Redesigning an antibody Fv against a Bacteroidota adhesin

The target was an adhesin from Bacteroidota, or possibly one domain of it. Its site comprised a helix, the loop that follows, and a nearby stretch of strands, offering both nonpolar surface and acidic side chains.

Target sequence: MNSPTIIPITITEIAQQEILKALTIKGIPEDYYLRVGLRGSACSASYLIGFDKKEDHDELYEIDGIQLIINKHHLMYLIGVELDFEEDGNGFTFNK

Starting Fv: VH: EVQLVESGGGLVKPGGSLKLSCAASGFDFSIYYMSWVRQTPEKRLEWVAMINPEGNNKYYPDSVKGRFTISRDNAKNTLYLQMSSLRSEDTAMYYCARGTISKLIDYWGQGTLVTVSA VL: DIQMTQSPASQSASLGESVTITCLASQTIYFQLAWYQQKPGKSPQLLIYAADQLADGVPSRFSGSGSGTKFSFKISSLQAEDFVSYYCQQFRSLPLTFGGGTKLEIK

Backbone model:
Amino acid sequence: MNSPTIIPITITEIAQQEILKALTIKGIPEDYYLRVGLRGSACSASYLIGFDKKEDHDELYEIDGIQLIINKHHLMYLIGVELDFEEDGNGFTFNK
Amino acid sequence: EVQLVESGGGLVKPGGSLKLSCAASGFDFSIYYMSWVRQTPEKRLEWVAMINPEGNNKYYPDSVKGRFTISRDNAKNTLYLQMSSLRSEDTAMYYCARGTISKLIDYWGQGTLVTVSA
Amino acid sequence: DIQMTQSPASQSASLGESVTITCLASQTIYFQLAWYQQKPGKSPQLLIYAADQLADGVPSRFSGSGSGTKFSFKISSLQAEDFVSYYCQQFRSLPLTFGGGTKLEIK
Repeated sequence: MNSPTIIPITITEIAQQEILKALTIKGIPEDYYLRVGLRGSACSASYLIGFDKKEDHDELYEIDGIQLIINKHHLMYLIGVELDFEEDGNGFTFNK
Repeated sequence: EVQLVESGGGLVKPGGSLKLSCAASGFDFSIYYMSWVRQTPEKRLEWVAMINPEGNNKYYPDSVKGRFTISRDNAKNTLYLQMSSLRSEDTAMYYCARGTISKLIDYWGQGTLVTVSA
Repeated sequence: DIQMTQSPASQSASLGESVTITCLASQTIYFQLAWYQQKPGKSPQLLIYAADQLADGVPSRFSGSGSGTKFSFKISSLQAEDFVSYYCQQFRSLPLTFGGGTKLEIK
């Protein structure tokens, strides 16, 4: 499989730094990637972010030096989403 | 205990080729980024190659791009560096280095010496 | 490319003194700086990562600080084994780049 050339989501600079800090400092296993996806049904789906192992249904992307995995079935619903981070305690946020 | 053991260094003429190997043990080699870093006689450290865990993304600085090829065999826990069109400025101690997903280098081998001389 | 300017290139000090080594990055590297120790005839070993985090087994007399473009590395109460070479290295972007090194010598 070729590395995908499409950039499905954007990540703000502050979110990038928070992700890289977590990967560097928090002892996340090396076979875990940032996962961006959906949870719930099509009518009530919410965005999901976390660290997880890559599975066969995932596609791996590199965005701004960050390796992330997206379930292929979620991809069309994530295109154009912006991942941001709010220091006021809200954490990671998703913008359309 | 993490171990990285380089081999394949030696004396080579300018324009020549050499292939370095690095045998890894004490960790799950298949999930780590791996790098080659060299140290010149002047003690300057220079990163020269990086490869992702799957082996399909390879990165080089301009100084060696097109002349050096990094590769890995995860079944043999071995990292390689194929060097060609060698120049006198490629003379250095070559270290195998383990990297995290965030590109932090956390362990180094003991090195193998490459000397490029007429 | 991000240039790392490390100073001083060499430093003399006595046992029990403290020393500070500085690295300047040509553009922001945020927190993504590591410090390595290299003993004569040996490979580098990680001392500090993420600017200020001690690697496992590293004595508390070693410390790091800074963010953005200016970083400091300090050894308090120098021991005989500390009179070796030290390098900073940024891991923000490729190519990965190192400081020029500091050789610490006993007076």

Nothing was tested at the bench: all structures and effects on binding were computed. Antibody residues, numbered sequentially along each chain, are marked HC (heavy chain) or LC (light chain); unmarked residues belong to the target. Each round was built on, and compared with, the incumbent, the best design up to that point.

Round 1 changed HC Ile31 to Tyr in CDR-H1 and LC Gln32 to Val in CDR-L1. The calculation strongly disfavored the pair. HC Ile31 had rested against Glu30 and Asp31, while LC Gln32 only grazed Gln17 and Leu20. The variant could not be placed reliably, so crowding by the larger ring was only one possible explanation.

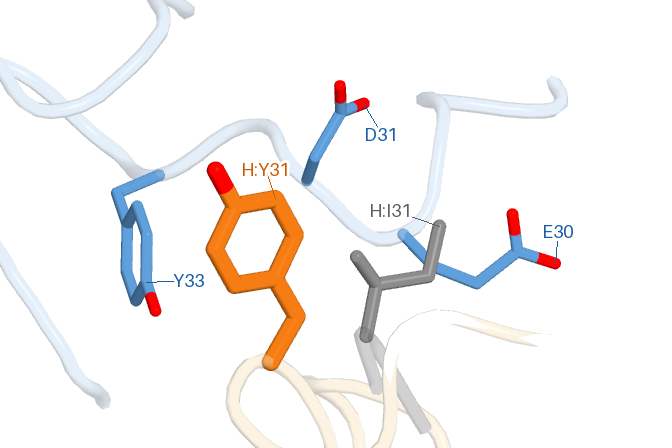
HC Ile31 to Tyr beside Glu30, Asp31 and Tyr33, with the old side chain gray, the new one orange and target residues blue. These views use one predicted model apiece and draw its polar contacts as dashes; the text counts only contacts that most of the models share.

Round 2 made two substitutions in CDR-L1, LC Tyr30 to Phe and LC Phe31 to Tyr. The predicted effect was large and negative. LC Tyr30 had lain against Glu13 and Gln17, hydrogen bonding to Glu13, and LC Phe31 had covered Leu20, Lys21 and Thr24. Moving the hydroxyl between rings removed a donor from one and added polarity to the other, and no dependable pose emerged.

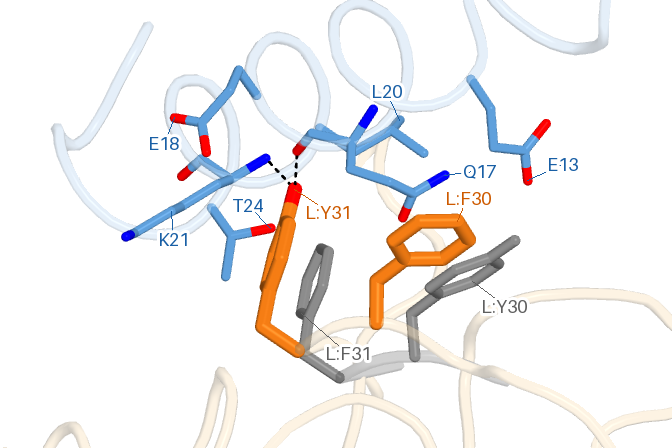
LC Tyr30 to Phe and LC Phe31 to Tyr near Glu13, Gln17, Leu20, Lys21 and Thr24.

In round 3, HC Glu54 to Gln in CDR-H2, together with LC Phe31 to His, was heavily disfavored. The glutamate had hydrogen bonded to Tyr33 of the target. Glutamine is a weaker acceptor, and histidine offers less nonpolar surface than phenylalanine, but with the pose uncertain neither could be singled out.

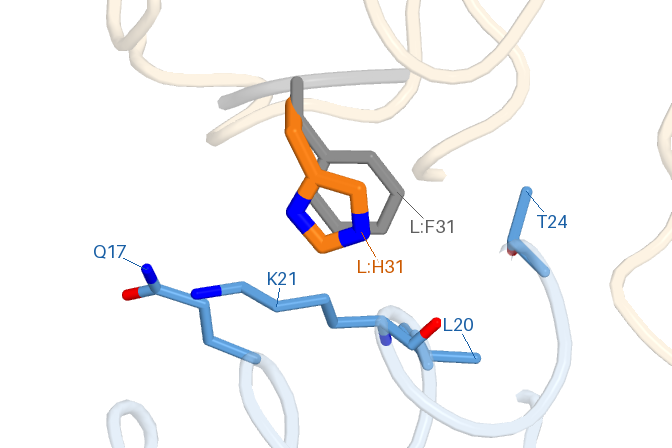
LC Phe31 to His with Gln17, Leu20, Lys21 and Thr24.

Round 4 combined HC Ile31 to Ala with HC Thr100 to Tyr in CDR-H3, and the predicted effect was sharply negative. Both original residues had touched Glu30. Shrinking one and enlarging the other may have spoiled the fit to that loop, although no trustworthy pose showed it.

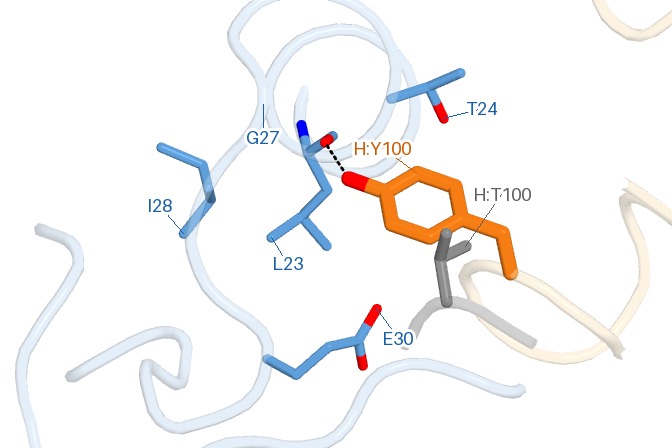
HC Thr100 to Tyr among Leu23, Thr24, Ile28 and Glu30.

HC Tyr59 to Val in CDR-H2 and LC Phe31 to Thr followed in round 5. They were disfavored by a wide margin. Valine could not replace the tyrosine's hydrogen bond to Glu62, and threonine offered far less surface to the helix. The binding mode was left unresolved.

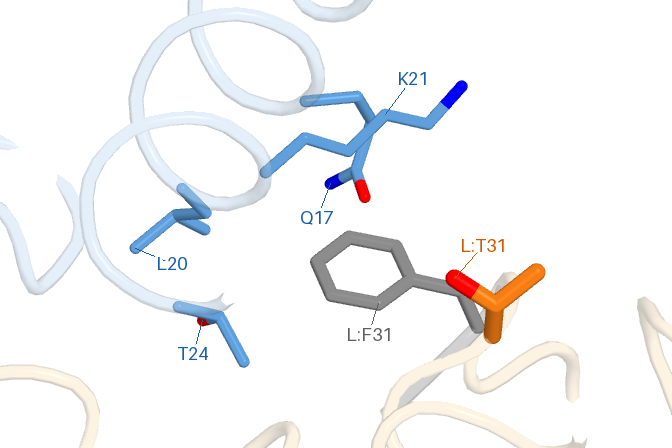
LC Phe31 to Thr, overlaid on the earlier pose, with Leu20, Lys21 and Thr24.

Round 6 took HC Tyr59 to Lys and, in CDR-H3, HC Ser102 to Ala, with a strongly negative predicted effect. Both original residues had made hydrogen bonds, to Glu62 and Thr24 respectively. Alanine has no hydroxyl, and although lysine could in principle pair with Glu62, no reliable pose supported this.

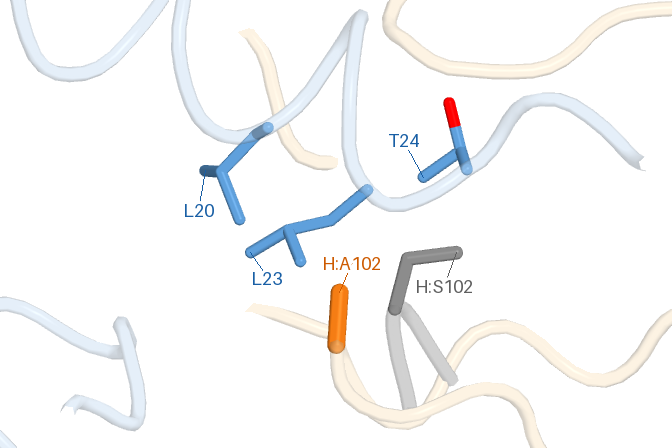
HC Ser102 to Ala near Leu20, Leu23 and Thr24.

Round 7 paired LC Tyr30 to Asp with the framework substitution LC Tyr49 to Ser. The calculation strongly disfavored them. The rings that had met Glu13, Gln17 and Thr24 were gone, and the aspartate may have been repelled by Glu13. The variant's placement was uncertain.

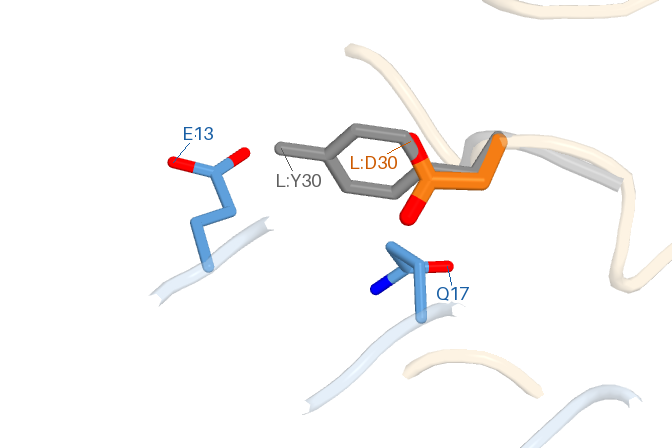
LC Tyr30 to Asp, overlaid on the earlier pose, with Glu13 and Gln17.

For round 8, HC Asn57 to Lys in CDR-H2, LC Tyr30 to Lys and LC Gln32 to Met, the predicted effect was markedly negative. HC Asn57 had only brushed Ser3, and LC Gln32 was similarly peripheral. A positive charge in place of the ring near Glu13 did not suffice in this combination, which gave no credible pose.

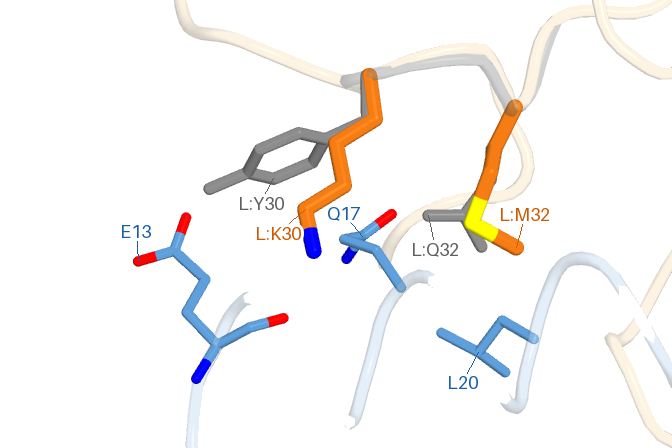
LC Tyr30 to Lys and LC Gln32 to Met, overlaid on the earlier pose, with Glu13, Gln17 and Leu20.

Round 9 introduced HC Lys103 to Thr in CDR-H3, LC Phe31 to Tyr, and LC Arg92 to Leu in CDR-L3. The set was heavily disfavored. The lysine had skimmed Gly65, and the arginine Gln16, Gln17 and Leu20. Such faint contacts explained little, and the new pose was doubtful, though shedding positive charge against an acidic target may have mattered.

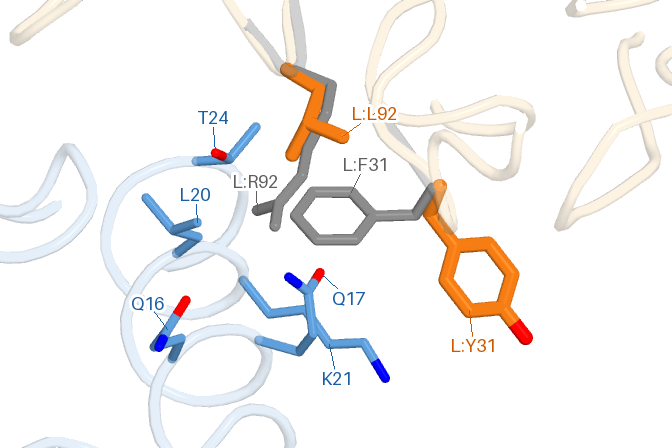
LC Phe31 to Tyr and LC Arg92 to Leu, overlaid on the earlier pose, with Gln16, Gln17, Leu20 and Lys21.

Round 10, LC Tyr30 to Ile with LC Gln32 to Gly, had a large negative predicted effect. Isoleucine could not hydrogen bond to Glu13, and glycine may have loosened the loop. Once more the Fv could not be positioned with confidence.

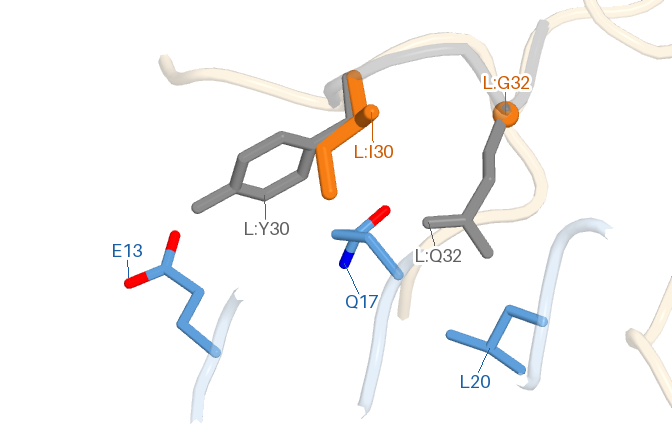
LC Tyr30 to Ile and LC Gln32 to Gly, overlaid on the earlier pose, with Glu13, Gln17 and Leu20.

Round 11 changed HC Ile31 to Val, HC Thr100 to Asn and, in CDR-L3, LC Phe91 to Trp. The calculation disfavored the variant, though less severely. The HC substitutions were modest changes beside Glu30, while tryptophan enlarged a ring that had leaned on Thr24. Without a reliable pose, the cause remained open.

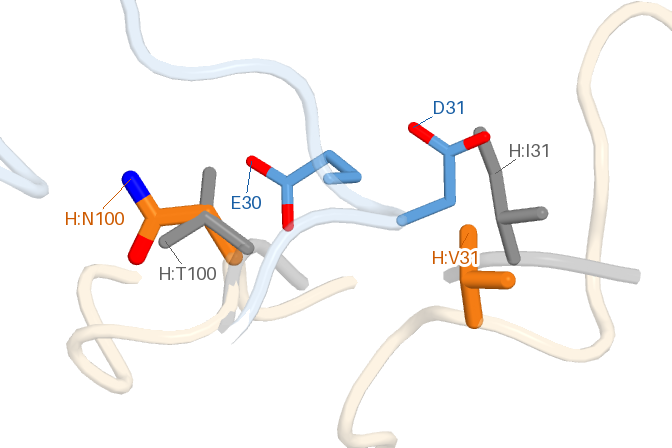
HC Ile31 to Val and HC Thr100 to Asn beside Glu30 and Asp31.

Round 12 changed HC Thr100 to Arg and its CDR-H3 neighbor HC Ile101 to Arg. The predicted effect was positive, and this design replaced the starting Fv as incumbent. HC Arg100 kept the threonine's packing on Glu30 and added a salt bridge to it. HC Arg101 gave up the isoleucine's packing on target Leu23 and Tyr33, but retained the main-chain hydrogen bond to Glu30, packed against that residue, and bonded to the target backbone at Glu30 and Tyr32. HC Ser102 lost its bond to Thr24. Arginine's long reach and hydrogen-bond donors plausibly suited an acidic loop with accessible carbonyls, though the two substitutions were not tested separately.

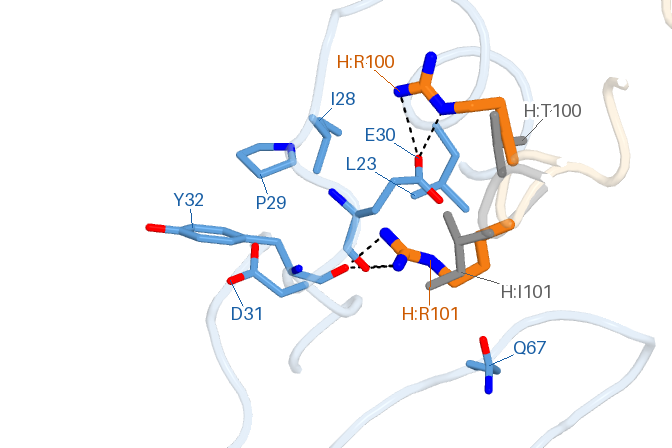
HC Thr100 to Arg and HC Ile101 to Arg with target Leu23, Pro29, Glu30 and Tyr32.

In round 13, HC Tyr33 to Trp in CDR-H1, LC Phe31 to Tyr and LC Tyr49 to His were disfavored by the calculation. The tryptophan only grazed Gln67, to which the tyrosine had hydrogen bonded. The pose shifted: LC Tyr31 met Gln17 instead of Leu20, Lys21 and Thr24, and LC Phe91 left Thr24, although LC His49 stayed on it. New packing of HC Arg101 on Leu23 apparently did not compensate.

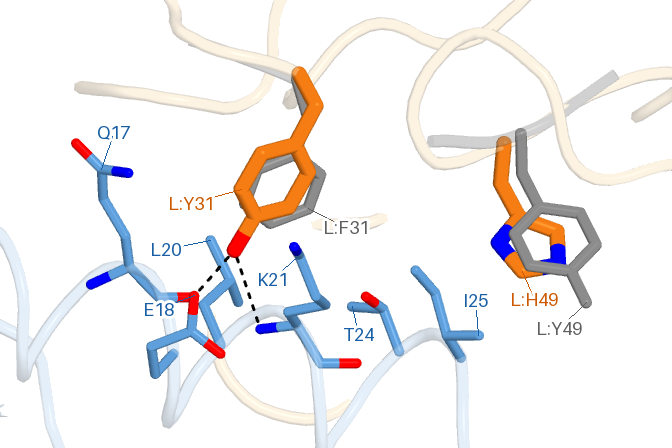
LC Phe31 to Tyr and LC Tyr49 to His along Gln17, Leu20, Lys21 and Thr24.

Round 14 brought HC Arg101 to Gly, LC Tyr30 to Arg and LC Phe31 to Arg. The predicted effect was strongly negative, and no dependable pose was found. Glycine removed the side chain that had engaged the target backbone at Glu30 and Tyr32, while both CDR-L1 rings left the helix. Extra positive charge was evidently not enough.

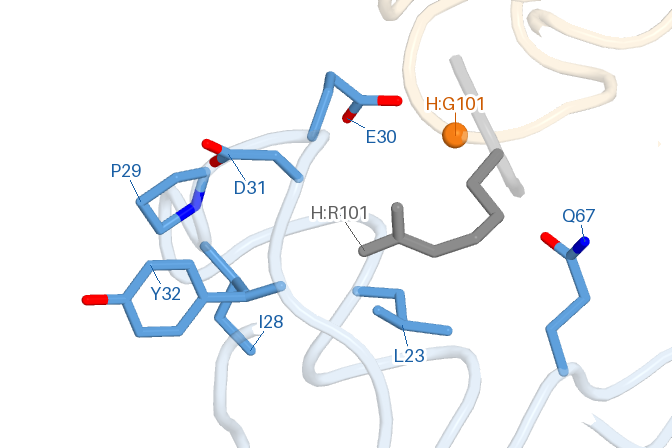
HC Arg101 to Gly, overlaid on the earlier pose, with target Leu23, Pro29, Glu30 and Tyr32.

Round 15 changed LC Ala50 to Leu in CDR-L2 and LC Phe91 to Tyr. The calculation favored the pair, and both were carried forward. The pose moved, and where the alanine had touched Ile25, the leucine packed on Leu20 and Lys21. LC Tyr91 made no steady contact, whereas the phenylalanine had touched Thr24. HC Arg100 left Glu30 to pack on Thr24 and bond to its backbone, HC Arg101 reached the backbone of Leu23, and LC Tyr30 lost its bond to Glu13. Better nonpolar cover of the helix and the new backbone bonds may have outweighed the losses.

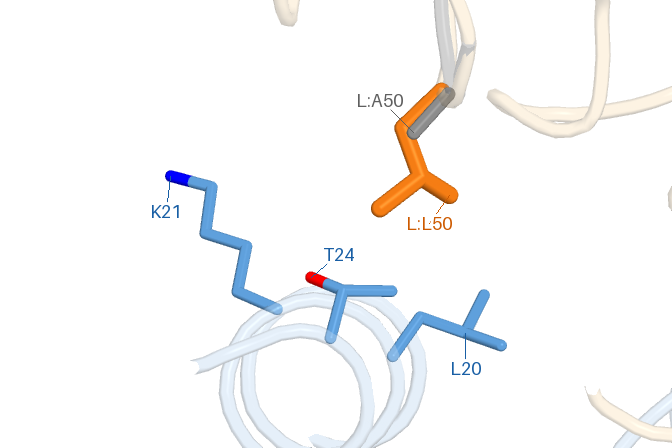
LC Ala50 to Leu, with the old binder overlaid on the new pose, beside Leu20, Lys21 and Thr24.

Round 16 combined HC Tyr32 to Leu in CDR-H1 with HC Lys103 to Ser, and its predicted effect was large and negative. The leucine still packed on Glu30, as the tyrosine had. The lysine, however, had by now formed a salt bridge with Glu62, and serine made no lasting contact. That loss may have contributed, despite a new salt bridge between LC Asp56 and Lys26.

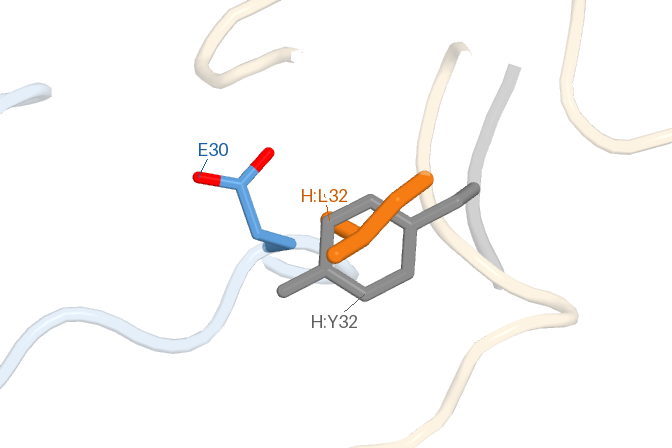
HC Tyr32 to Leu beside Glu30.

Round 17 changed HC Ser102 to Gly, LC Phe31 to Gln and LC Arg92 to Ser. Favored by the calculation, the variant became the incumbent. HC Ser102 had merely brushed Glu30 and Gln67, and glycine made no steady contact. LC Gln31 grazed Lys21, where the phenylalanine had latterly packed on Gln17. LC Ser92 traded the arginine's bond to Gln16 and its contacts with Asp64, including a salt bridge, for side-chain and main-chain hydrogen bonds to Gln17.

The pose shifted again. HC Arg100 lost its bond to the Thr24 backbone and HC Lys103 its salt bridge, while HC Tyr33 exchanged its bond to Gln67 for bonds to Glu62 and the Gly65 backbone. Smaller side chains perhaps allowed this reseating, with the tyrosine taking over at Glu62, but no single substitution could be credited.

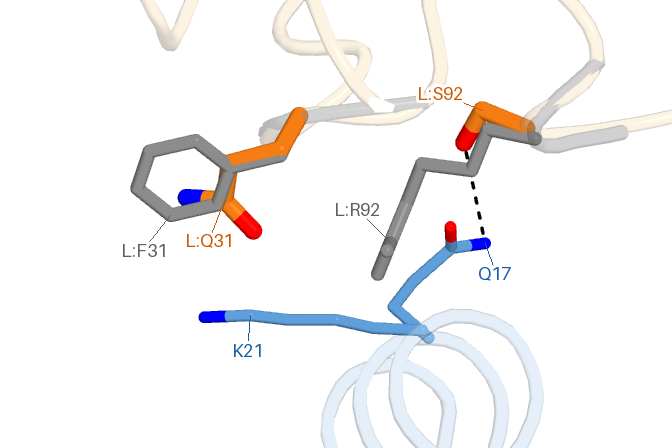
LC Arg92 to Ser and LC Phe31 to Gln, with the old binder overlaid on the new pose, beside Gln17 and Lys21.

The round 17 design, carrying the substitutions of rounds 12, 15 and 17, was the best overall. The calculation strongly favored it over the start and modelled its interface with confidence.

Final Fv: VH: EVQLVESGGGLVKPGGSLKLSCAASGFDFSIYYMSWVRQTPEKRLEWVAMINPEGNNKYYPDSVKGRFTISRDNAKNTLYLQMSSLRSEDTAMYYCARGRRGKLIDYWGQGTLVTVSA VL: DIQMTQSPASQSASLGESVTITCLASQTIYQQLAWYQQKPGKSPQLLIYLADQLADGVPSRFSGSGSGTKFSFKISSLQAEDFVSYYCQQYSSLPLTFGGGTKLEIK

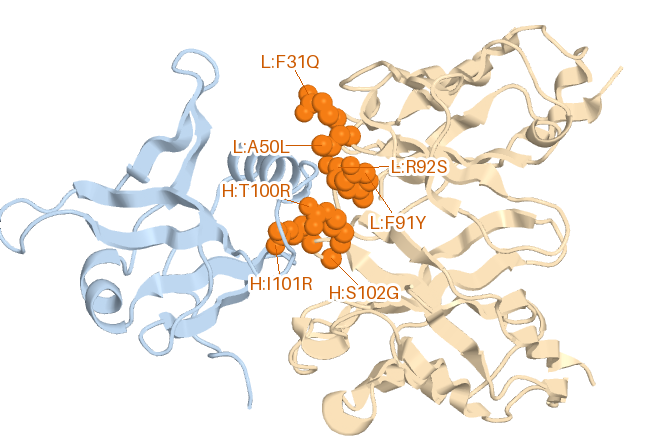
The final complex, with the target pale blue, the Fv pale orange and side chains that differ from the start as orange spheres.

The predictions favored a binder that engaged three regions. At the helix end and acidic loop, they favored long, positive donors: HC Arg100 and HC Arg101 formed salt bridges with Glu30 and bonded to the target backbone between Leu23 and Tyr32, supported by HC Ile31 and HC Tyr32. Along the helix, they favored nonpolar packing, with LC Tyr30 on Ile14 and Gln17, LC Leu50 on Lys21, LC Tyr91 on Leu20 and HC Leu104 on Thr24, plus polar partners for Gln17 in LC Gln32 and LC Ser92. On the strands, they favored neutral donors around Glu62, namely HC Tyr33, HC Asn52, HC Asn57 and HC Tyr59; HC Glu54 bonded to Gln67 but lay close to the like charge of Glu62.

The changes to avoid were replacing LC Tyr30, HC Ile31 or HC Tyr59, and shortening HC Arg101 or HC Lys103. Each was disfavored whenever tried, though always alongside other substitutions. Such cautions could depend on the pose and on accompanying changes, as LC Phe31 showed: its replacement was repeatedly disfavored, yet the best predicted design had glutamine there.